Side-chain changes at an antibody interface with a RelE/ParE family toxin

The site on this type II toxin-antitoxin system RelE/ParE family toxin from Planctomycetales posed a mixed chemical problem. An antibody Fv had to cover a partly hydrophobic helical face while accommodating the charged side chains of nearby strands and loops. All structures and binding effects described here were predicted, and none was an experimental finding.

Target: MSRRVSLTDRARRQLDDAAEWWSKNRSAEQAERWADLFTQAILDLGESAQRQPRARESKSLPIELRELLFGLGKKPSHRALFAIRPDQVVVYAIRHVSQSDVGIDDL

Starting Fv: VH: QVQLVQSGAEVKKPGASVKVSCKASGYTFTDYGIHWVRQAPGQGLEYMGWISLAEGSTNYAQKFQGRVTMTRDTSISTVYMEVRRLRSDDTAVYYCATSLDESAVWGQGTLVTVSS VL: DIVMTQSPSSLSASVGDRVTITCRASQNIWLFLHWYQHEPGKAPKLLIYAAKKLKGGVTSRFSGSGSGTDFTLTISTLQPEDFATYYCLQLLSEVETFGGGTKVDIK

In silico complex, binder last:
């Protein structure tokens, strides 16, 4: 039985921003492929969330934050930061892997 | 084996309220939330809202804000959905479901008839 | 709430026909869309998840395409068991929304 997957308003805006970055800096085709596959991976968190690693930020936050790493090539380019609640998965942020650590105010 | 069993059919007058129950068995009750969906005769499926069974928090579709209340009683593994100020166009079969994906378990449905 | 506009609301078709059903979202929902088949008196049956992925056990006559705001369900060769009502569902926002449905009737 899978859990409901929810994105916060901030995470949704960050998804839009990431897709725009791909379109501007690579190609419309790569942006579409990246968005399709990443969105699918996010939806799959309903079943896979507990198998994903803890995010490095988790030690300094009052919640256990986990990360889904994703990229089109050999190395991940983006991370979805989420928490597992008993009956849902909440995605709080979508960030490029090179961005600074999230704090409580970023969630 | 996961099952959702709903309360029986109800007939109500306009202006009254109805409270439909949905009892879960075969899994840990607080591991999932419950969705509510209805279908009026000759109409399409209409999403009503979702309740977290662990936390009790709710999300309601805008159409139902202010008229619908969802609650749960974890001691008896039961969710309740109440519609107030009933109108004839609230006549529908009401369903509870554990999810809306391929692993979904749906209740059998509860016919609520609103007639004068 | 995100509005899903589904068309047509009904259609008449013969066995063997190719059937195309569309949904349009009021805002970008990426691939956060499922397609369902529904017969009166039964629970809805999931056909396509994440806009494009065929659920295991569902016949390959069904396919889904699109992303963002415009989505299509296609039945390549209509069979007698396919006469039913079809719905799209968006699941990006915290309040899910069904399309109005498409009833597929025998011509």
């Amino acid at each position: 039985m899978s859990r409901r997957v929810s994105l916060t308003d901030r995470a949704r805006r960050q998804l839009d921003d990431a897709a725009e970055w791909w379109s501007k800096n690579r190609s419309a085709e790569q942006a579409e492929r990246w968005a399709d596959l990443f969105t699918q991976a996010i939806l799959d968190l309903g079943e896979s969330a507990q198998r994903q690693p803890r995010a490095r930020e988790s030690k300094s936050l009052p919640i256990e934050l986990r990360e889904l790493l994703f990229g089109l090539g050999k190395k991940p380019s983006h991370r979805a930061l989420f928490a597992i609640r008993p009956d849902q998965v909440v995605v709080y942020a979508i960030r490029h892997v090179s961005q600074s650590d999230v704090g409580i105010d970023d969630l | 084996q996961v099952q959702l069993v709903q309360s029986g059919a109800e007939v109500k007058k306009p202006g009254a309220s109805v409270k439909v129950s949905c009892k879960a068995s075969g899994y840990t009750f607080t591991d999932y939330g419950i969705h509510w969906v209805r279908q009026a005769p000759g109409q399409g499926l209409e999403y009503m809202g979702w309740i977290s069974l662990a936390e009790g928090s709710t999300n309601y579709a805008q159409k139902f804000q202010g008229r619908v209340t969802m609650t749960r009683d974890t001691s008896i593994s039961t969710v309740y959905m109440e519609v107030r100020r009933l109108r004839s166009d609230d006549t529908a079969v009401y369903y509870c479901a554990t999810s809306l994906d391929e692993s979904a378990v749906w209740g059998q449905g509860t016919l609520v008839t609103v007639s004068s | 709430d995100i509005v899903m506009t589904q068309s047509p609301s009904s259609l008449s078709a013969s066995v063997g026909d190719r059937v195309t059903i569309t949904c349009r979202a009021s805002q970008n929902i990426w691939l956060f869309l499922h397609w369902y088949q529904h017969e009166p008196g039964k629970a809805p049956k999931l056909l396509i998840y994440a806009a494009k992925k065929l659920k295991g056990g569902v016949t390959s006559r069904f396919s889904g395409s699109g992303s963002g705001t415009d989505f299509t369900l296609t039945i390549s060769t209509l069979q007698p068991e396919d006469f039913a009502t079809y719905y799209c569902l968006q699941l990006l926002s915290e309040v899910e929304t069904f399309g109005g449905g498409t009833k597929v009737d025998i011509k």

Residues were numbered sequentially along each chain, without an antibody numbering scheme. Each variant was compared with the reference, meaning the best design up to that point, initially the starting Fv.

The heavy-chain p.Asn59Ser + light-chain p.Ser93Ile variant was built from the starting Fv and was predicted to be the stronger binder. Both original residues had only grazed the target. Ser59 in CDR-H2 hydrogen-bonded to target Arg4, and Ile93 in CDR-L3 packed against target Arg12, whose long side chain offers a nonpolar surface. Either could have helped, and both were carried forward.

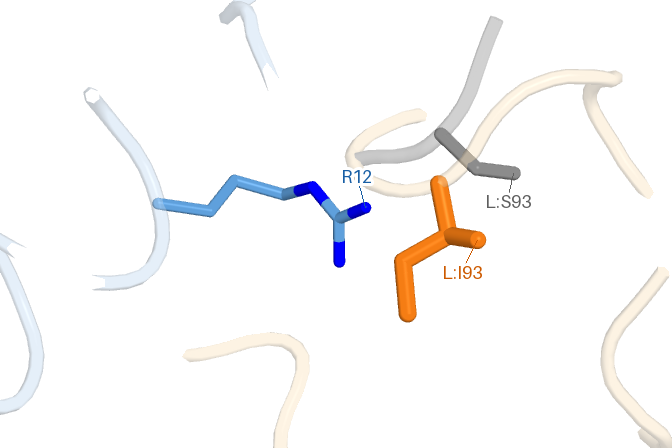
Light-chain p.Ser93Ile beside target Arg12, with the old side chain gray, the new one orange and target residues blue. Throughout, dashed lines are the polar contacts of just the one model drawn; the description keeps to bonds found in a majority of the models.

Introduced together, heavy-chain p.Gly33Asn + p.Thr98Arg + light-chain p.Phe32Tyr severely compromised predicted affinity. Heavy-chain Gly33 had lain near target Asp87 and Thr98 against target Met1, while light-chain Phe32 had packed on target Leu7, Thr39, Ile42 and Leu43. No reliable pose emerged, so crowding or a buried hydroxyl remained only possible explanations.

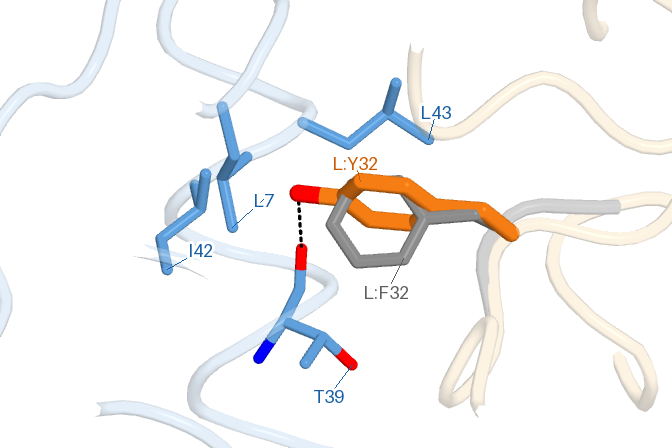
Light-chain p.Phe32Tyr with target Leu7, Thr39, Ile42 and Leu43.

Following heavy-chain p.Asp31Ser + light-chain p.Phe32Trp + p.Leu92Ile, the Fv was expected to bind more tightly. Trp32 in CDR-L1 kept the phenylalanine's contacts, reached target Leu15 and hydrogen-bonded to the backbone of target Thr39. The indole, larger and bearing an NH donor, appeared well suited to this hydrophobic patch. Light-chain residue 92 moved from target Leu7 and Arg12 to Val5, Ser6 and Leu43, while heavy-chain residue 31 stayed peripheral. The three mutations, not tested separately, all entered the reference.

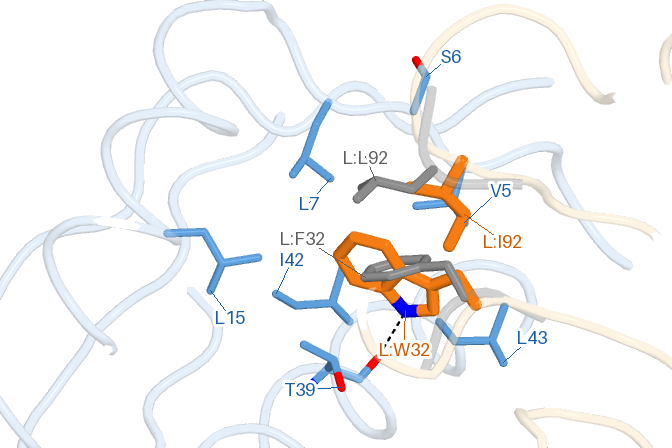
Light-chain p.Phe32Trp + p.Leu92Ile with target Val5, Ser6, Leu7, Leu15, Thr39, Ile42 and Leu43.

The model estimated that heavy-chain p.Tyr32His + p.Leu100Thr + light-chain p.Ile93Gly diminished binding. Gly93 traded packing on target Arg12 for a backbone hydrogen bond to target Arg4. Neither heavy-chain position made substantial contact before or after, yet heavy-chain Ser52 and Leu53 lost their hydrogen bonds to target Asp87. The reference was retained.

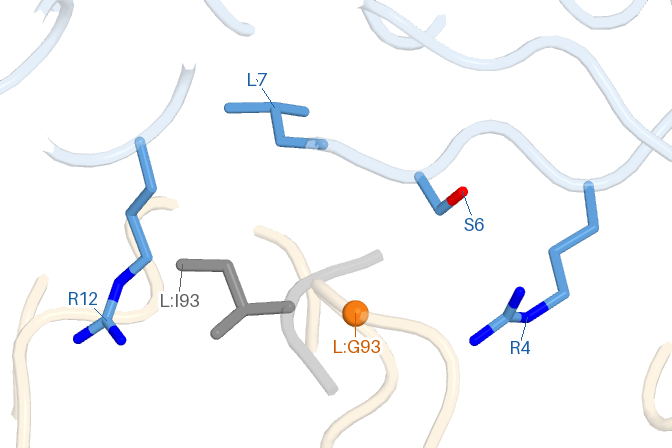
Light-chain p.Ile93Gly with target Arg4, Ser6, Leu7 and Arg12.

The predicted effect of heavy-chain p.Leu100Thr + p.Asp101Ala was to reduce binding sharply. In CDR-H3, Ala101 gave up the aspartate's hydrogen bond to target Ser2, along with its unfavorable proximity to target Glu47. Residue 100 had no stable target contact in either form, but CDR-H2 lost backbone hydrogen bonds to target Asp87, suggesting an indirect effect.

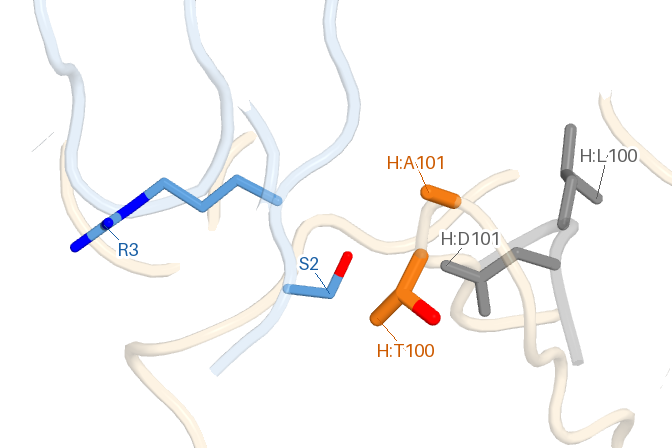
Heavy-chain p.Leu100Thr + p.Asp101Ala with target Ser2 and Arg3, the old binder superposed on the new pose.

The heavy-chain p.Tyr32His + light-chain p.Leu91Asp variant was modelled as much the weaker binder. Heavy-chain residue 32 shifted from the edge of target Asp87 onto Met1. Light-chain Leu91 had brushed target Leu43, whereas Asp91 lay loosely by target Val5 and Ser6. A carboxylate without a charged partner may have been costly so near the hydrophobic patch.

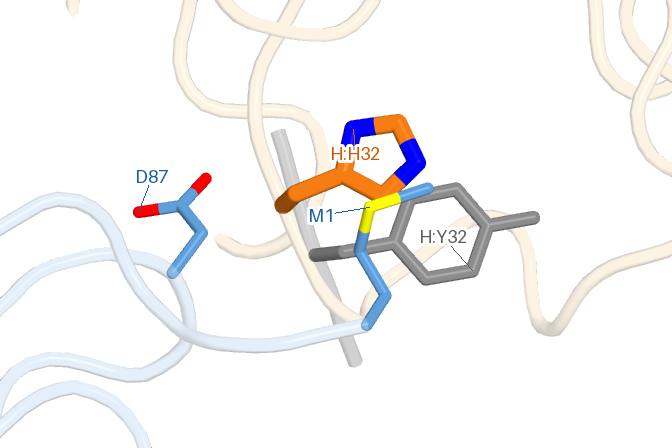
Heavy-chain p.Tyr32His with target Met1 and Asp87.

Introducing heavy-chain p.Leu53Thr + p.Asp101Ala + p.Glu102Asn improved predicted affinity. Thr53 kept the backbone hydrogen bond to target Asp87 and added another through its hydroxyl. Ala101 lost the bond to target Ser2, and Asn102 made faint contacts where the glutamate had made no lasting ones. Removing acids near target Glu47 plausibly eased repulsion. This variant became the reference, and its tolerance of Ala101 cast suspicion on Thr100 in the earlier pairing.

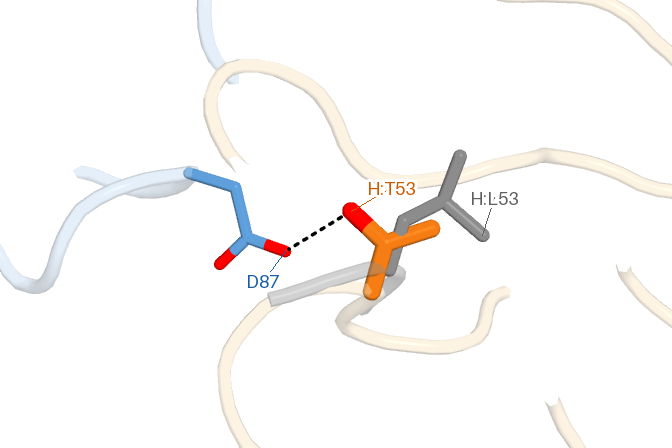
Heavy-chain p.Leu53Thr with target Asp87.

With heavy-chain p.Tyr32His + light-chain p.Trp30Tyr + p.Ile93Gly, the Fv was expected to bind less tightly. Light-chain Trp30 had spanned target Leu15, Asp16, Ala19, Ala35 and Thr39. The smaller tyrosine hydrogen-bonded to Asp16 but no longer reached Ala19. Gly93 released target Arg12, and heavy-chain His32 kept only Met1 of the target Met1, Ser2 and Arg3 that tyrosine had covered in this reference.

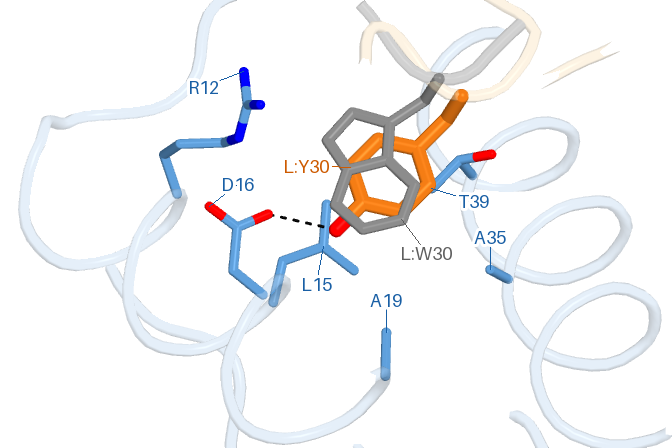
Light-chain p.Trp30Tyr with target Arg12, Leu15, Asp16, Ala19, Ala35 and Thr39.

According to the model, light-chain p.Leu31Glu + p.Ala50Leu + p.Lys53Gly greatly diminished binding. Leu31 had packed on target Asp36, Thr39 and Gln40, Lys53 had rested on Gln40, and Ala50 had lain near Gln40 and Leu43. The variant could not be placed with confidence. Repulsion between Glu31 and target Asp36 was one candidate cause, and added bulk at position 50 another.

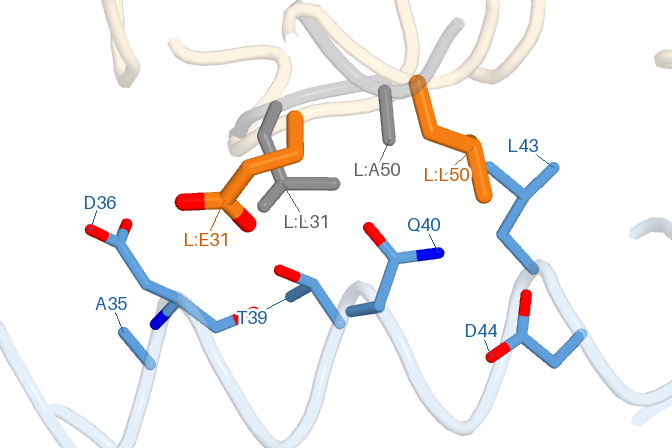
Light-chain p.Leu31Glu + p.Ala50Leu with target Ala35, Asp36, Thr39, Gln40, Leu43 and Asp44, the variant superposed on the earlier design's pose.

Relative to the reference, light-chain p.Trp30Tyr + p.Ile93Gly reduced computed binding. Tyr30 again gained a hydrogen bond to target Asp16 while losing Ala19, and Gly93 left target Arg12. The pair was thus unfavorable even with heavy-chain Tyr32 intact, probably through lost packing.

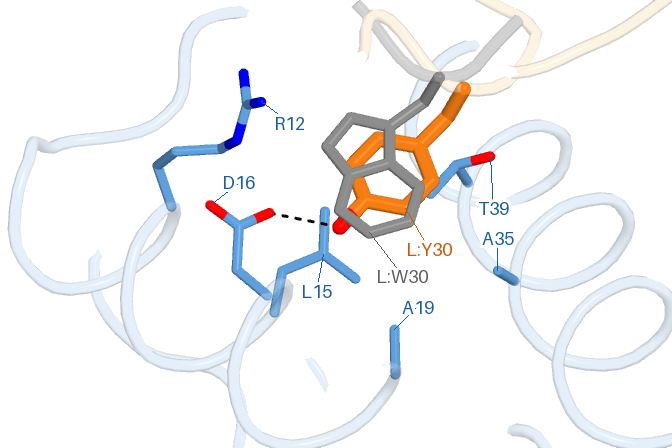
Light-chain p.Trp30Tyr near target Arg12, Leu15, Asp16, Ala19, Ala35 and Thr39.

Built from the same reference, the heavy-chain p.Tyr32His + p.Leu100Thr + light-chain p.Trp30Tyr variant was by far the weaker predicted binder. His32 hydrogen-bonded to the backbone of target Ser2 but lost Arg3, Tyr30 behaved as before, and Thr100 remained out of contact. Heavy-chain Thr53 and Ser59 lost hydrogen bonds to target Asp87 and Arg4, respectively, suggesting that the disturbance had spread to CDR-H2.

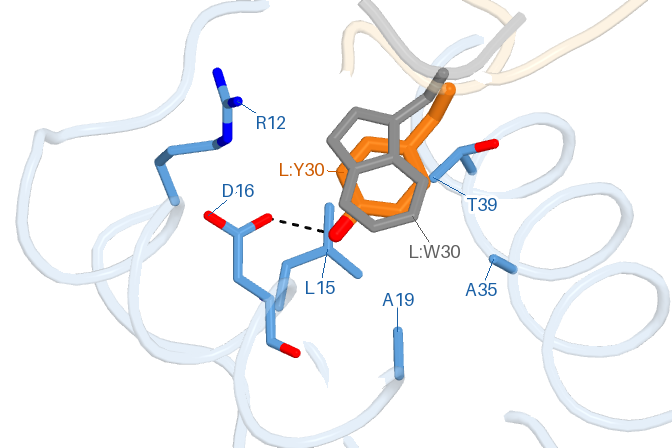
Light-chain p.Trp30Tyr shown with target Arg12, Leu15, Asp16, Ala19, Ala35 and Thr39.

Placed in the reference, heavy-chain p.Tyr32His + light-chain p.Trp30Tyr + p.Leu91Asp gave a heavily compromised affinity in the model. His32 and Tyr30 each exchanged some packing for a hydrogen bond, to target Ser2 and Asp16 respectively. Asp91 lost the leucine's light contact with target Leu43 and found no partner, while heavy-chain bonds to target Asp87 again thinned.

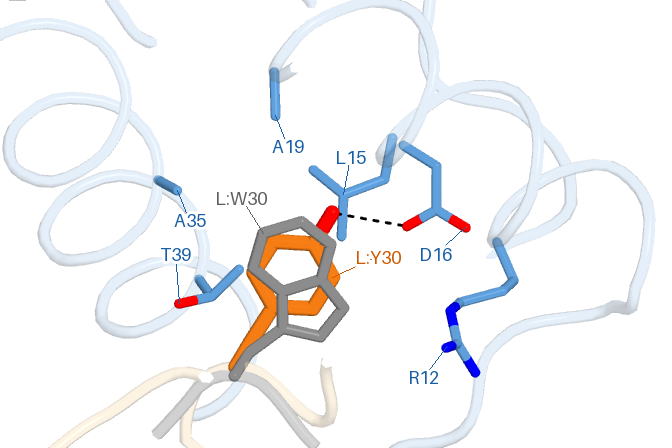
Light-chain p.Trp30Tyr among target Arg12, Leu15, Asp16, Ala19, Ala35 and Thr39.

After heavy-chain p.Gly33His + light-chain p.Lys52Gln + p.Lys53Tyr, the Fv was predicted to bind far less tightly. No dependable pose was obtained. Glutamine could not reproduce the salt bridge from light-chain Lys52 to target Asp36, and Lys53 had packed on target Gln40. Both variants that enlarged heavy-chain Gly33 lacked a clear pose, suggesting little room beside target Asp87, although each carried other mutations.

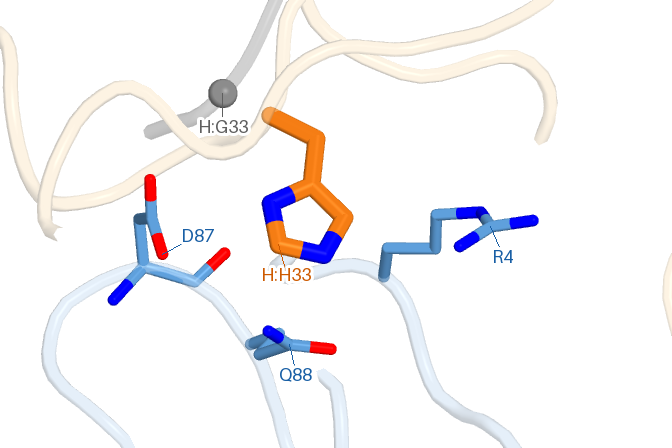
Heavy-chain p.Gly33His with target Arg4, Asp87 and Gln88, the variant superposed on the earlier design's pose.

The model estimated that heavy-chain p.Ser99Ile + light-chain p.Glu96Ala markedly diminished binding. Light-chain Glu96 had packed against target Arg4 and formed a salt bridge with it, and alanine did neither. Heavy-chain residue 99 merely exchanged a marginal contact with target Ser2 for one with Arg4. The lost charge pair was the likelier cause.

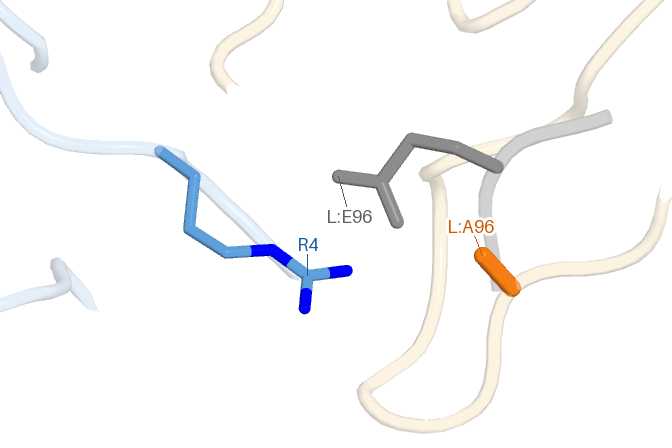
Light-chain p.Glu96Ala with target Arg4.

The computed effect of heavy-chain p.Tyr32His + light-chain p.Leu91Asp on the updated reference was a large reduction in binding. His32 bonded to the backbone of target Ser2 but released Arg3, and Asp91 drifted from target Leu43 toward Val5 and Ser6. Every variant carrying Asp91 suffered a large predicted loss, whereas His32 also occurred in milder ones, which tentatively implicated the aspartate.

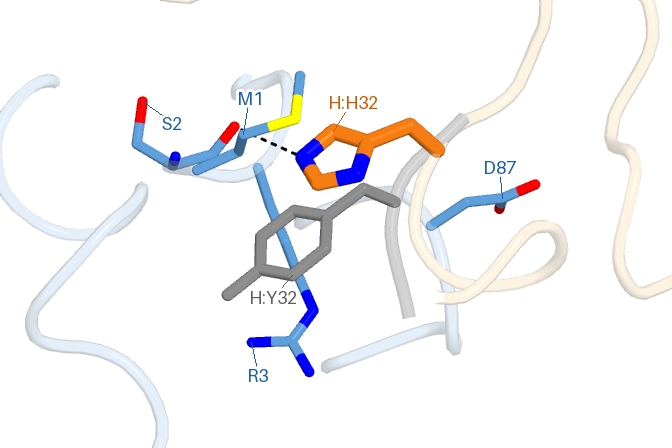
Heavy-chain p.Tyr32His with target Met1, Ser2, Arg3 and Asp87.

The heavy-chain p.Ser59Asn + light-chain p.Trp32Phe + p.Glu96Asp variant was predicted to be a much weaker binder than the reference. Asn59 lost the hydrogen bond to target Arg4. Phe32 lost target Leu15, Ile42 and the bond to the Thr39 backbone. The shorter Asp96 kept the salt bridge to Arg4 but not the packing. Retaining the charge was not enough in this combination.

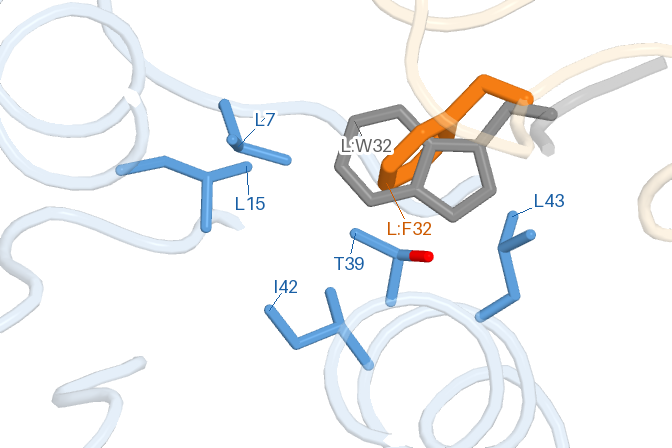
Light-chain p.Trp32Phe with target Leu7, Leu15, Thr39, Ile42 and Leu43.

Introduced into the reference, heavy-chain p.Leu100Thr + light-chain p.Trp30Tyr strongly compromised predicted affinity. Tyr30 again bonded to target Asp16 and missed Ala19, while Thr100 only skimmed target Met1 and Ser2. Heavy-chain Trp50 left target Arg4, and hydrogen bonds to target Asp87 were lost. Direct contacts did not explain the cost at position 100, where leucine may have supported the loop arrangement.

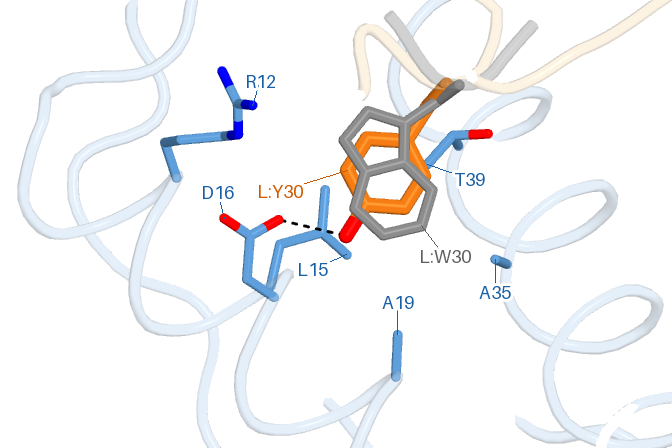
Light-chain p.Trp30Tyr alongside target Arg12, Leu15, Asp16, Ala19, Ala35 and Thr39.

The best design overall carried heavy-chain p.Asp31Ser + p.Leu53Thr + p.Asn59Ser + p.Asp101Ala + p.Glu102Asn and light-chain p.Phe32Trp + p.Leu92Ile + p.Ser93Ile. Its interface was modelled with confidence, and it was predicted to bind far better than the starting Fv.

Final Fv: VH: QVQLVQSGAEVKKPGASVKVSCKASGYTFTSYGIHWVRQAPGQGLEYMGWISTAEGSTSYAQKFQGRVTMTRDTSISTVYMEVRRLRSDDTAVYYCATSLANSAVWGQGTLVTVSS VL: DIVMTQSPSSLSASVGDRVTITCRASQNIWLWLHWYQHEPGKAPKLLIYAAKKLKGGVTSRFSGSGSGTDFTLTISTLQPEDFATYYCLQLIIEVETFGGGTKVDIK

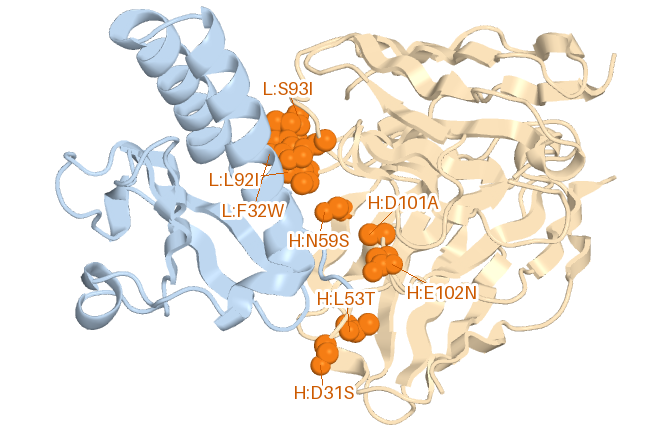
The final complex, with the target pale blue, the binder pale orange and side chains that differ from the start as orange spheres.

Although mutations were always combined, the predictions favored a consistent arrangement. The target's hydrophobic face, around Leu7, Leu15, Ala19, Ile42 and Leu43, was best covered by tryptophans at light-chain 30 and 32, supported by aliphatic residues at 31, 92 and 93. Target Arg4 favored light-chain Glu96 with heavy-chain Trp50 and Ser59. Target Asp87 favored small hydroxyl residues at heavy-chain 52 and 53, together with the CDR-H2 backbone. Heavy-chain Tyr32 covered the target's N-terminus, and salt bridges joined heavy-chain Glu55 to target Arg85, light-chain Lys52 to target Asp36 and light-chain Glu94 to target Arg12. Neutral residues were preferred at heavy-chain 101 and 102, near target Glu47. The predictions argued against smaller rings in place of the light-chain tryptophans, acids at light-chain 31 or 91, added bulk at heavy-chain 33, and threonine in place of heavy-chain Leu100, even though that leucine made no steady contact with the target.